Client: Which surface does this 89-residue minibinder cover on its target, a bacterial glyoxalase/bleomycin resistance protein/dioxygenase?

Target: MTVSEQPVVWFSIPVLDLGRAMDFYAAMLDITLKPMGMDGQNMAFFPAAKGQPSGALVADPGNHPSVAGTRVYLNGGEDLQACLDRATKAGGKVVIPKTEIGEGMGHFAHVLDSEGNVVGLYSPK

Starting binder: SSTEQSLETFKEILEEGDLIRISFLVAYLEARVKNLVENPKSKKSIERAIKFLERMLEIMKNADEKFEANKKGLEKALNMLKEKEKELQ

In silico complex, binder last:
């Protein structure tokens, strides 16, 4: 693994209730997450394209979802507005609406998830 | 069951050849084993963990050599659990 040219190789999103969080992220991103755990499921893996970084939802004692701290920007597909609409229906809240980054640079948004984290979304359109 | 779902997830990720996800999964499990050994809740918790890791190692029996370090990591974790099980006698 070479980390000199790719600063992110893995991410974790802290969650309080794995099932609730899986439902939210599956709906918002239109994906399937894969649950895992040794004695009861406490993590769920995001899908990953071969050779691309990915991550997990992690439910561990001492996890503290927060609106503050490091923010991951997740793949919002071609147009992240669809993700915002699905997130709202799934009980999340749009914190920063779809916003142009700069001419030709794409768009971002911030969403409050089911657990109390604020995550970013990015799309080219 | 949740145990069977977890083993199916492991099998699927292993079959996809995803070294990064397998490596983080194994690292997470090693950390949880270390915590369980240092702060055991019960002998039954240790026994369940042993059986789970044994099943994971069986799934890895003929895995690609690129996963050899991960297999050794799980074997080390399993040995830690078995030593703790003896101490709880």
């Amino acid at each position: 693994m070479t980390v000199s040219e790719q600063p992110v190789v893995w991410f974790s999103i802290p969650v309080l209730d794995l099932g609730r969080a899986m439902d939210f992220y599956a709906a918002m991103l239109d994906i399937t997450l894969k649950p895992m755990g040794m004695d009861g499921q406490n993590m769920a893996f995001f899908p990953a394209a071969k050779g691309q970084p990915s991550g997990a939802l992690v439910a561990d004692p001492g996890n503290h979802p927060s609106v503050a701290g490091t923010r991951v920007y997740l793949n919002g597909g071609e147009d992240l507005q669809a993700c915002l609409d699905r997130a709202t229906k799934a009980g999340g809240k749009v914190v920063i609406p779809k916003t142009e980054i700069g001419e030709g640079m794409g768009h971002f948004a911030h969403v409050l998830d089911s657990e109390g984290n604020v995550v970013g979304l990015y799309s080219p359109k | 069951s949740s145990t069977e779902q977890s083993l199916e997830t492991f099998k699927e990720i292993l079959e996809e050849g995803d070294l990064i996800r397998i490596s983080f999964l194994v690292a997470y499990l090693e950390a949880r084993v270390k915590n369980l050994v240092e702060n055991p809740k019960s002998k039954k918790s240790i026994e369940r963990a042993i059986k789970f890791l044994e099943r994971m190692l069986e799934i890895m029996k003929n895995a690609d050599e690129k996963f050899e370090a991960n297999k050794k990591g799980l074997e080390k974790a399993l040995n830690m659990l078995k030593e703790k099980e003896k101490e709880l006698q």

Consultant: Its three helices cover strands and loops where target W10, M36, M38, M43 and F45 form a hydrophobic patch, accompanied by the polar target residues K34, D39, Q41 and D60. All structures and binding effects here are computational predictions, not measurements. Each variant is compared with its parent, the best design so far, and residues are the binder's unless marked as the target's.

Client: What verdict would you give E12F/I13V?

Consultant: Neutral; predicted binding is flat, so the parent stays. In helix 1, F12 trades a salt bridge for packing against target K34, and E16 loses its bridge too. V13 still meets target F45, now joined by T9. New packing may offset the lost charge pairs.

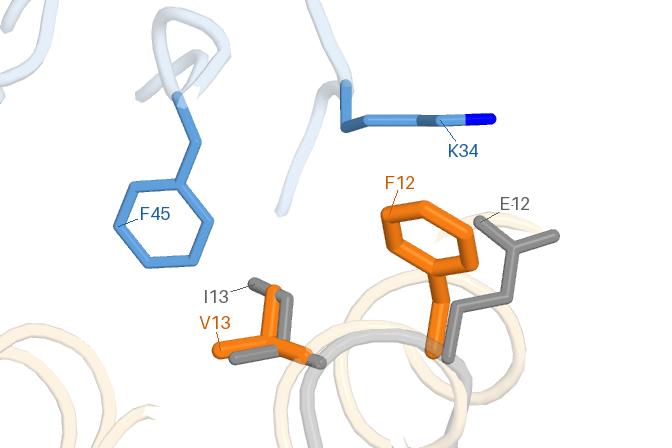
E12F/I13V beside target K34 and F45, with old side chains gray, new ones orange and target residues blue. Here and below, any dashes link polar atoms that lie close in one sampled model; some don't hold up in repeat predictions, and the text doesn't count them.

Client: Should I expect L25Q/L29G to leave binding intact, or change it?

Consultant: Expect a change, much for the worse. The parent's helix 2 leucines cover target M36, F45 and M38, and the variant cannot be placed reliably. A polar amide and a glycine probably strip away that hydrophobic cover.

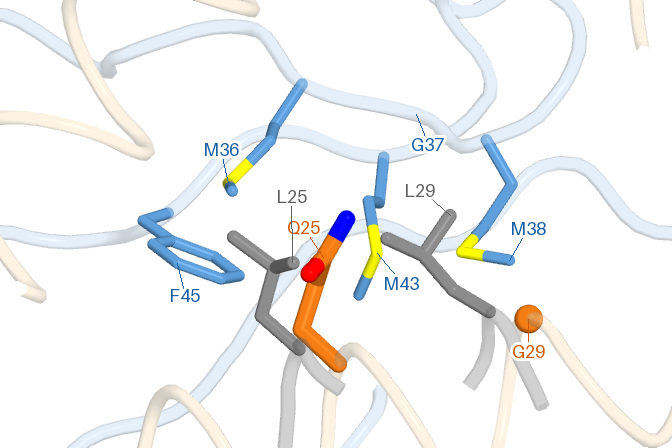
L25Q/L29G near target M36, M38 and F45.

Client: What's the binding verdict on Q5M/S6F/L29K?

Consultant: Unfavorable: far weaker predicted binding, with no dependable arrangement. In the parent, Q5 hydrogen-bonds to target Q41, and S6 to the target G37 backbone. Their replacements lack those polar groups, while lysine could put a charge against target M38. Any of these might hurt.

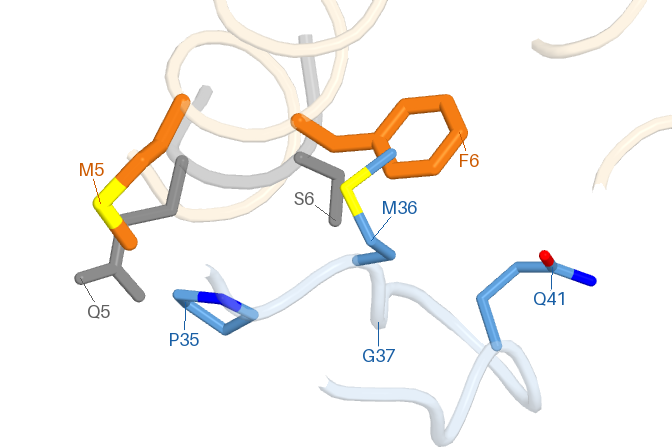
Q5M/S6F near target M36, G37 and Q41.

Client: What outcome is expected for T9L/E12P?

Consultant: Likely impaired relative to the parent, with the binding geometry uncertain. Leucine lacks the hydroxyl that T9 offers the target P35 backbone. Proline cannot form E12's salt bridge to target K34, and may distort helix 1.

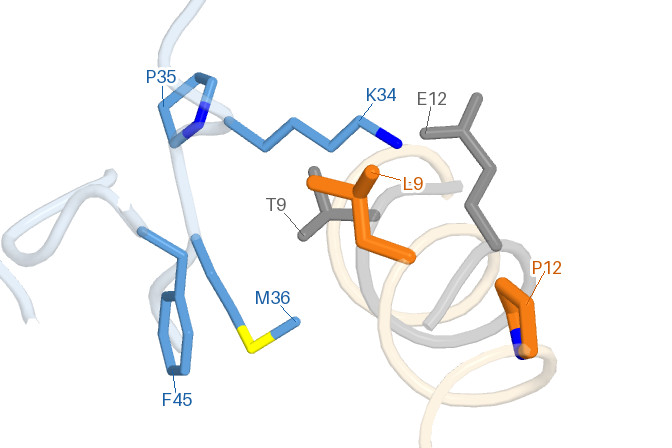
T9L/E12P beside target K34, P35 and M36.

Client: Does R21H/R32Q cost us anything?

Consultant: No, it brings a large predicted gain and becomes the parent. In helix 2, H21 stays against target W10 and adds a hydrogen bond to the target Q52 backbone. Q32 gives up arginine's bridge to target D60 and only grazes the surface, while Y28 gains target F45 and L29 gains target M36. Shedding two long, charged side chains may let the helix settle, though neither mutation is isolated.

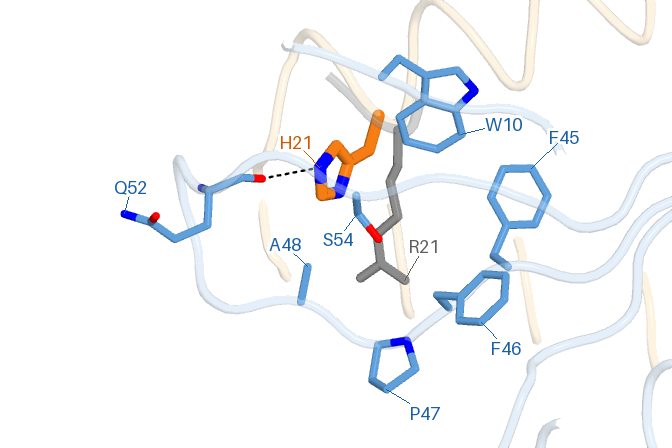
R21H near target W10 and Q52.

Client: Any binding benefit from H21A/N35R/L36V?

Consultant: Yes, a predicted benefit, and all three carry forward. A21 loses histidine's hydrogen bond but keeps touching target W10. R35 bridges to target D60, where asparagine had no lasting partner, and position 36 still just brushes target M38. The new charge pair plausibly contributes.

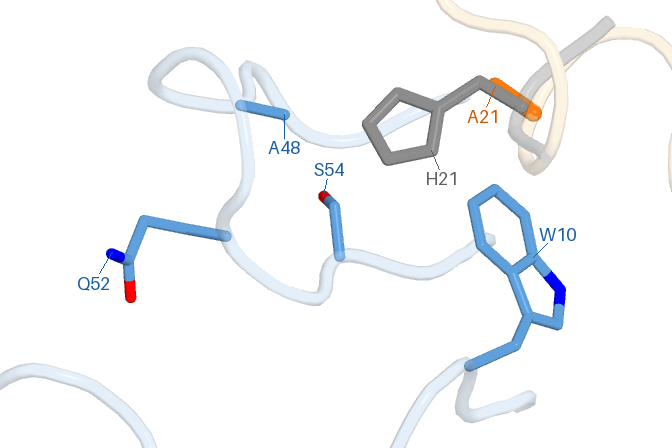
H21A near target W10 and Q52.

Client: How would you judge E12G/L29I?

Consultant: Neutral; modelled binding is level, and neither is kept. G12 drops the bridge to target K34, while I29 sits more firmly on target M36 and M38 than leucine does. F10, R35 and L53 also gain packing, so gains and losses may cancel.

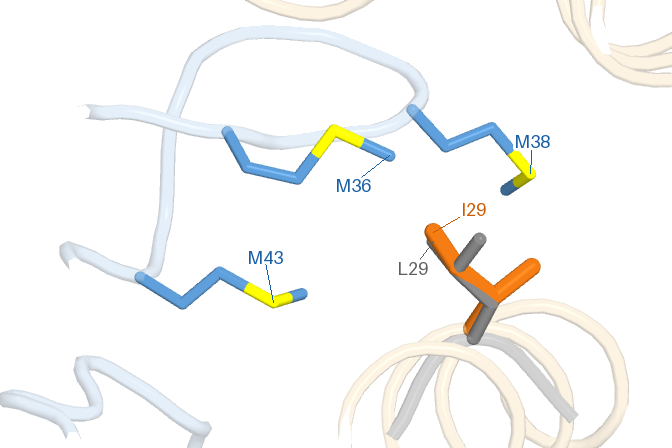
L29I among target M36, M38 and M43.

Client: Would L19I/Y28E change binding?

Consultant: Yes, the prediction is far worse. Y28 hydrogen-bonds to target W10 and lies against target M43 and V58. Glutamate keeps only the methionine contact and sits near target D60, where like charges probably repel. I19 loses just a glancing contact with target M1.

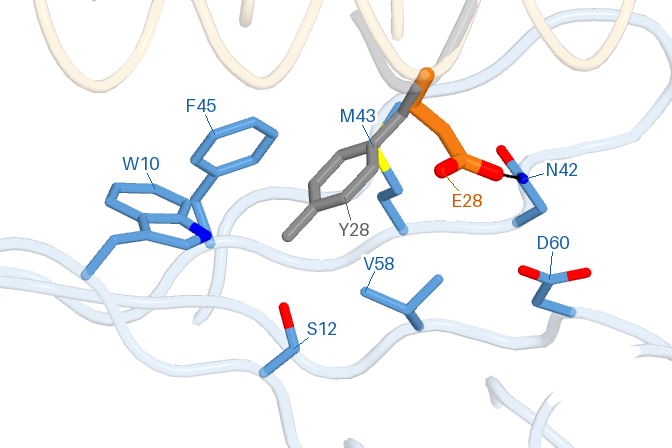
Y28E near target W10, M43, V58 and D60.

Client: What's the verdict on A21R/R35K/F52E?

Consultant: Unfavorable: much weaker computed binding, without a trustworthy placement. In helix 3, F52 covers target M36, G37 and M38, an unlikely home for a carboxylate. Restoring arginine by target W10 and shortening the partner of target D60 may also matter.

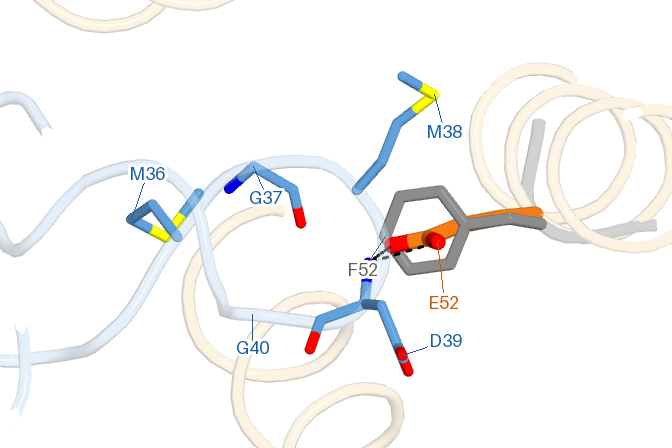
F52E beside target M36, G37 and M38.

Client: How should Y28N/E47Q compare with the parent?

Consultant: Likely impaired. N28 keeps target M43 and hydrogen-bonds to target N42, but no longer reaches target W10 or V58, and A49 loses target M38. Position 47 has no stable contact either way, which points toward the missing tyrosine.

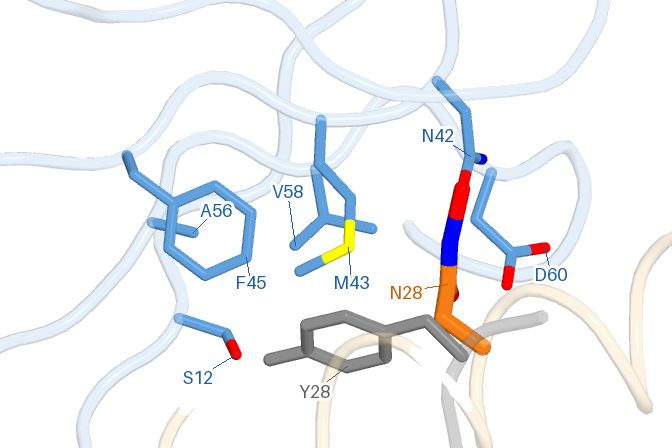
Y28N near target N42, M43 and V58.

Client: Is there a cost to A21L/L29S/Q32N?

Consultant: Yes, a heavy predicted loss, and the complex is poorly defined. In the parent, A21 meets target W10, L29 skims the target methionines and Q32 rests on target M38. Crowding at 21 or thinner cover at 29 and 32 could be responsible.

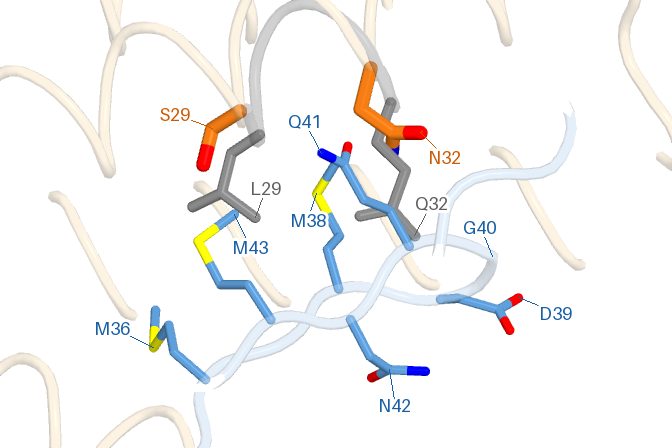
L29S/Q32N near target M36, M38 and M43.

Client: Any benefit from L25M/Y28I/R48K?

Consultant: None; it is a major predicted liability. M25 adds target M43 to leucine's contacts, and I28 retains tyrosine's packing but loses its hydrogen bond to target W10. K48 scarcely reaches target D39, arginine's salt-bridge partner, and S2 and Q5 let go of target Q41. Extra packing apparently cannot replace these polar links.

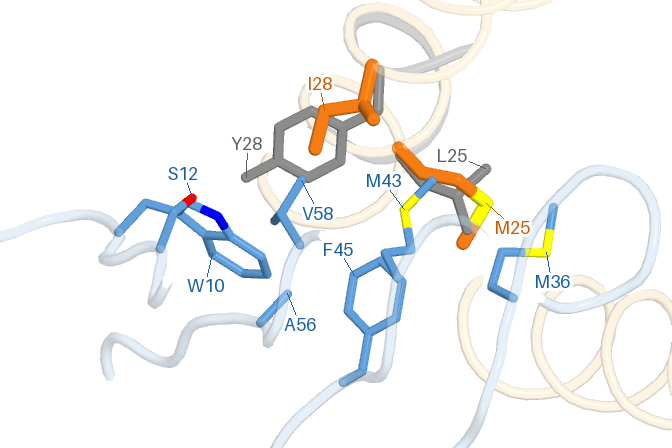
L25M/Y28I near target W10, M36, M43 and F45.

Client: What verdict would you give Q5A/R35V?

Consultant: Unfavorable; predicted binding falls sharply. A5 loses the hydrogen bond to target Q41, as does the S2 backbone, and V35 loses the bridge to target D60. Two polar attachments vanish together, so their shares are unclear.

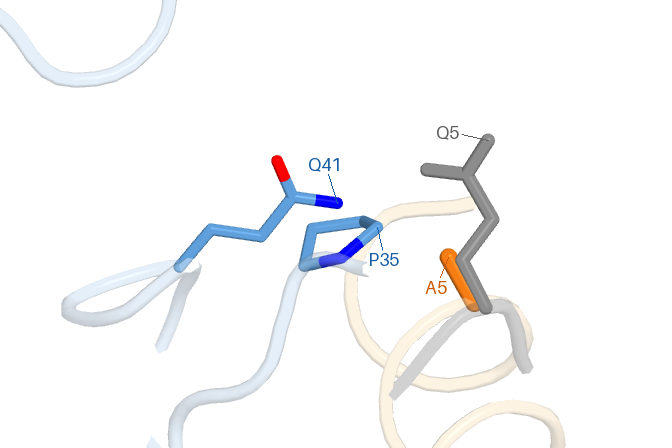
Q5A beside target P35 and Q41.

Client: Should F24W/F52W leave binding intact, or change it?

Consultant: Expect it to become far worse, with no settled binding mode. F24 contacts target W10, and F52 spans target M36 to M38. Tryptophan remains aromatic but may be too bulky at one or both sites.

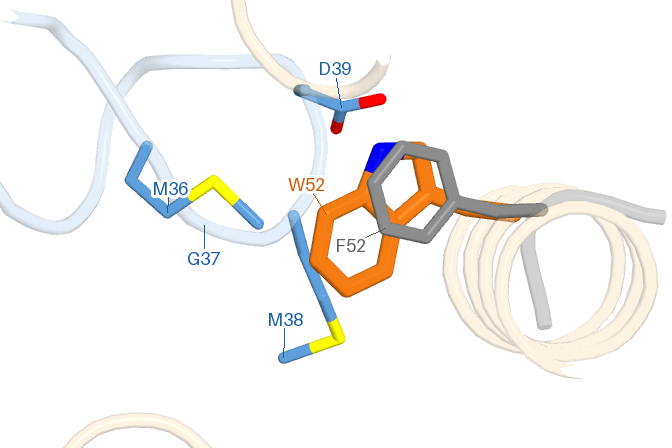
F52W near target M36, G37 and M38.

Client: And the verdict on Q5Y/F24L?

Consultant: Unfavorable: far weaker modelled binding, and the contacts are too uncertain to read. Tyrosine may not reproduce glutamine's hydrogen bond to target Q41, while leucine presents a different shape to target W10. Either could be at fault.

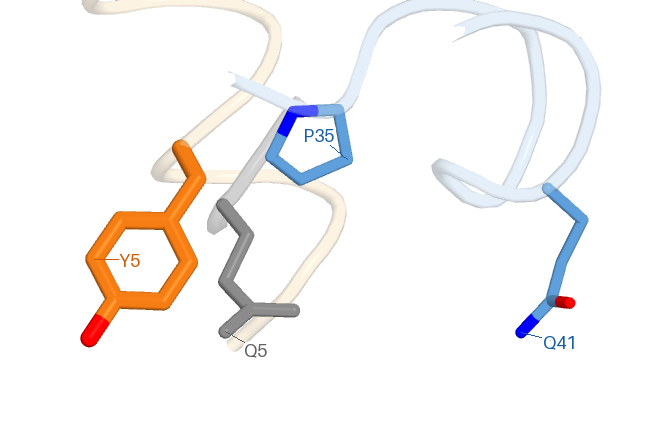
Q5Y beside target P35 and Q41.

Client: What outcome do you expect from D18N/F24A?

Consultant: Likely improved, and it becomes the parent. Loop residue 18 still only grazes target A48, A24 keeps contact with target W10 without the ring, and L53 gains target M38. Less bulk or the lost charge may help the binder settle, but the contacts don't say which.

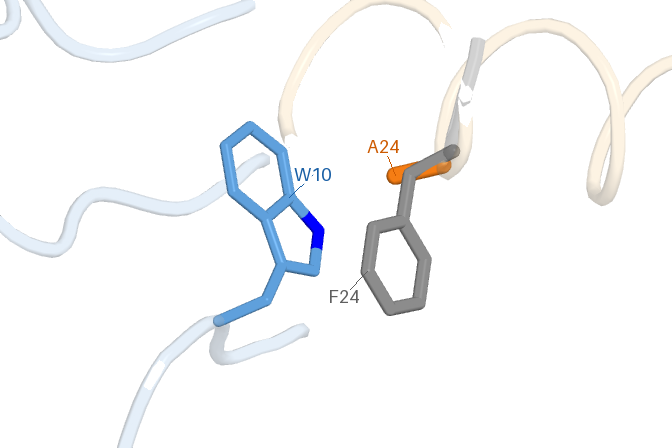
F24A beside target W10.

Client: Does S2P/Y28N cost us anything?

Consultant: Yes, a great deal of predicted binding. N28 keeps target M43 but loses target V58 and the hydrogen bonds to target W10 and S12. In helix 1, positions 2 and 5 lose their bonds to target Q41, and E16 its bridge to target K34. Several attachments seem to loosen at once.

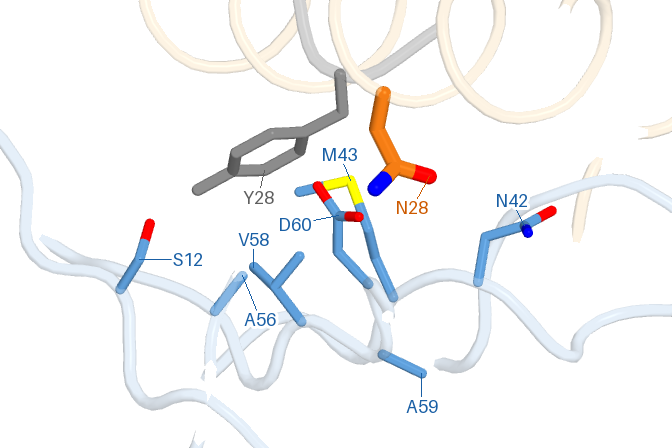
Y28N near target S12, M43 and V58.

Client: Any benefit from S2P/S45Q?

Consultant: No predicted benefit and no harm, so the parent stays. P2 keeps the backbone hydrogen bond to target Q41 and nestles against it. Q45 hydrogen-bonds to target D39, which serine hardly reaches, while contact with target M38 shifts from L53 to L29. Proline's tolerance here suggests that Y28N drives the previous loss.

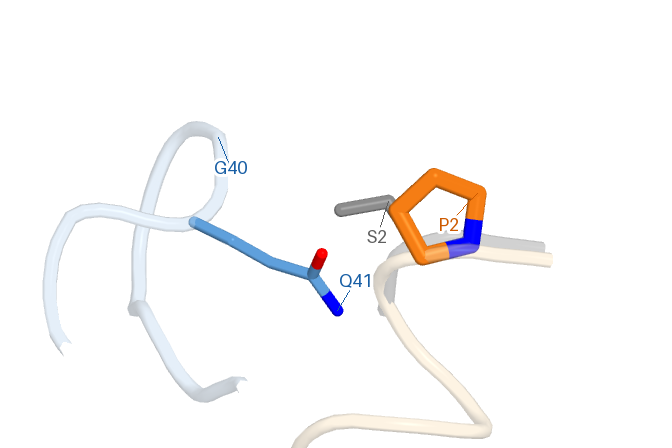
S2P beside target G40 and Q41.

Client: Which design is best overall?

Consultant: The one carrying D18N/R21A/F24A/R32Q/N35R/L36V. It is predicted to bind far better than the start, with a confidently modelled interface.

Final binder: SSTEQSLETFKEILEEGNLIAISALVAYLEAQVKRVVENPKSKKSIERAIKFLERMLEIMKNADEKFEANKKGLEKALNMLKEKEKELQ

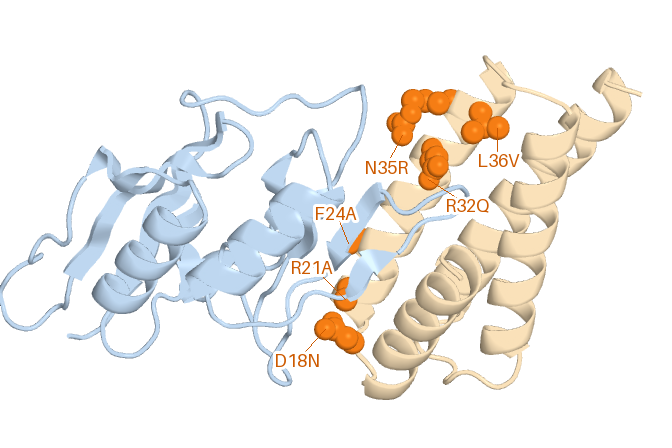
The final complex, with the target pale blue, the binder pale orange and side chains that differ from the start as orange spheres.

Client: What does this target want from a binder?

Consultant: The predictions favor hydrophobic cover over target M36, M38 and F45, supplied by I13, L25, V33, A49, F52, L53 and M56, with leucine or isoleucine at 29. They favor tyrosine at 28, which both packs and hydrogen-bonds; every variant replacing it fares worse. Alanines at 21 and 24 suffice beside target W10, and neutral glutamine suits 32.

Around that core, they favor polar links: S2 and Q5 to target Q41, S6 and T9 to the target backbone, R35 to target D60 and R48 to target D39. The bridges to target K34 look more negotiable. Because the mutations come in groups, individual preferences are inferences, but the predictions argue against polar or charged residues at 25, 29 and 52, an acid at 28, paired tryptophans at 24 and 52, and giving up the glutamine at 5.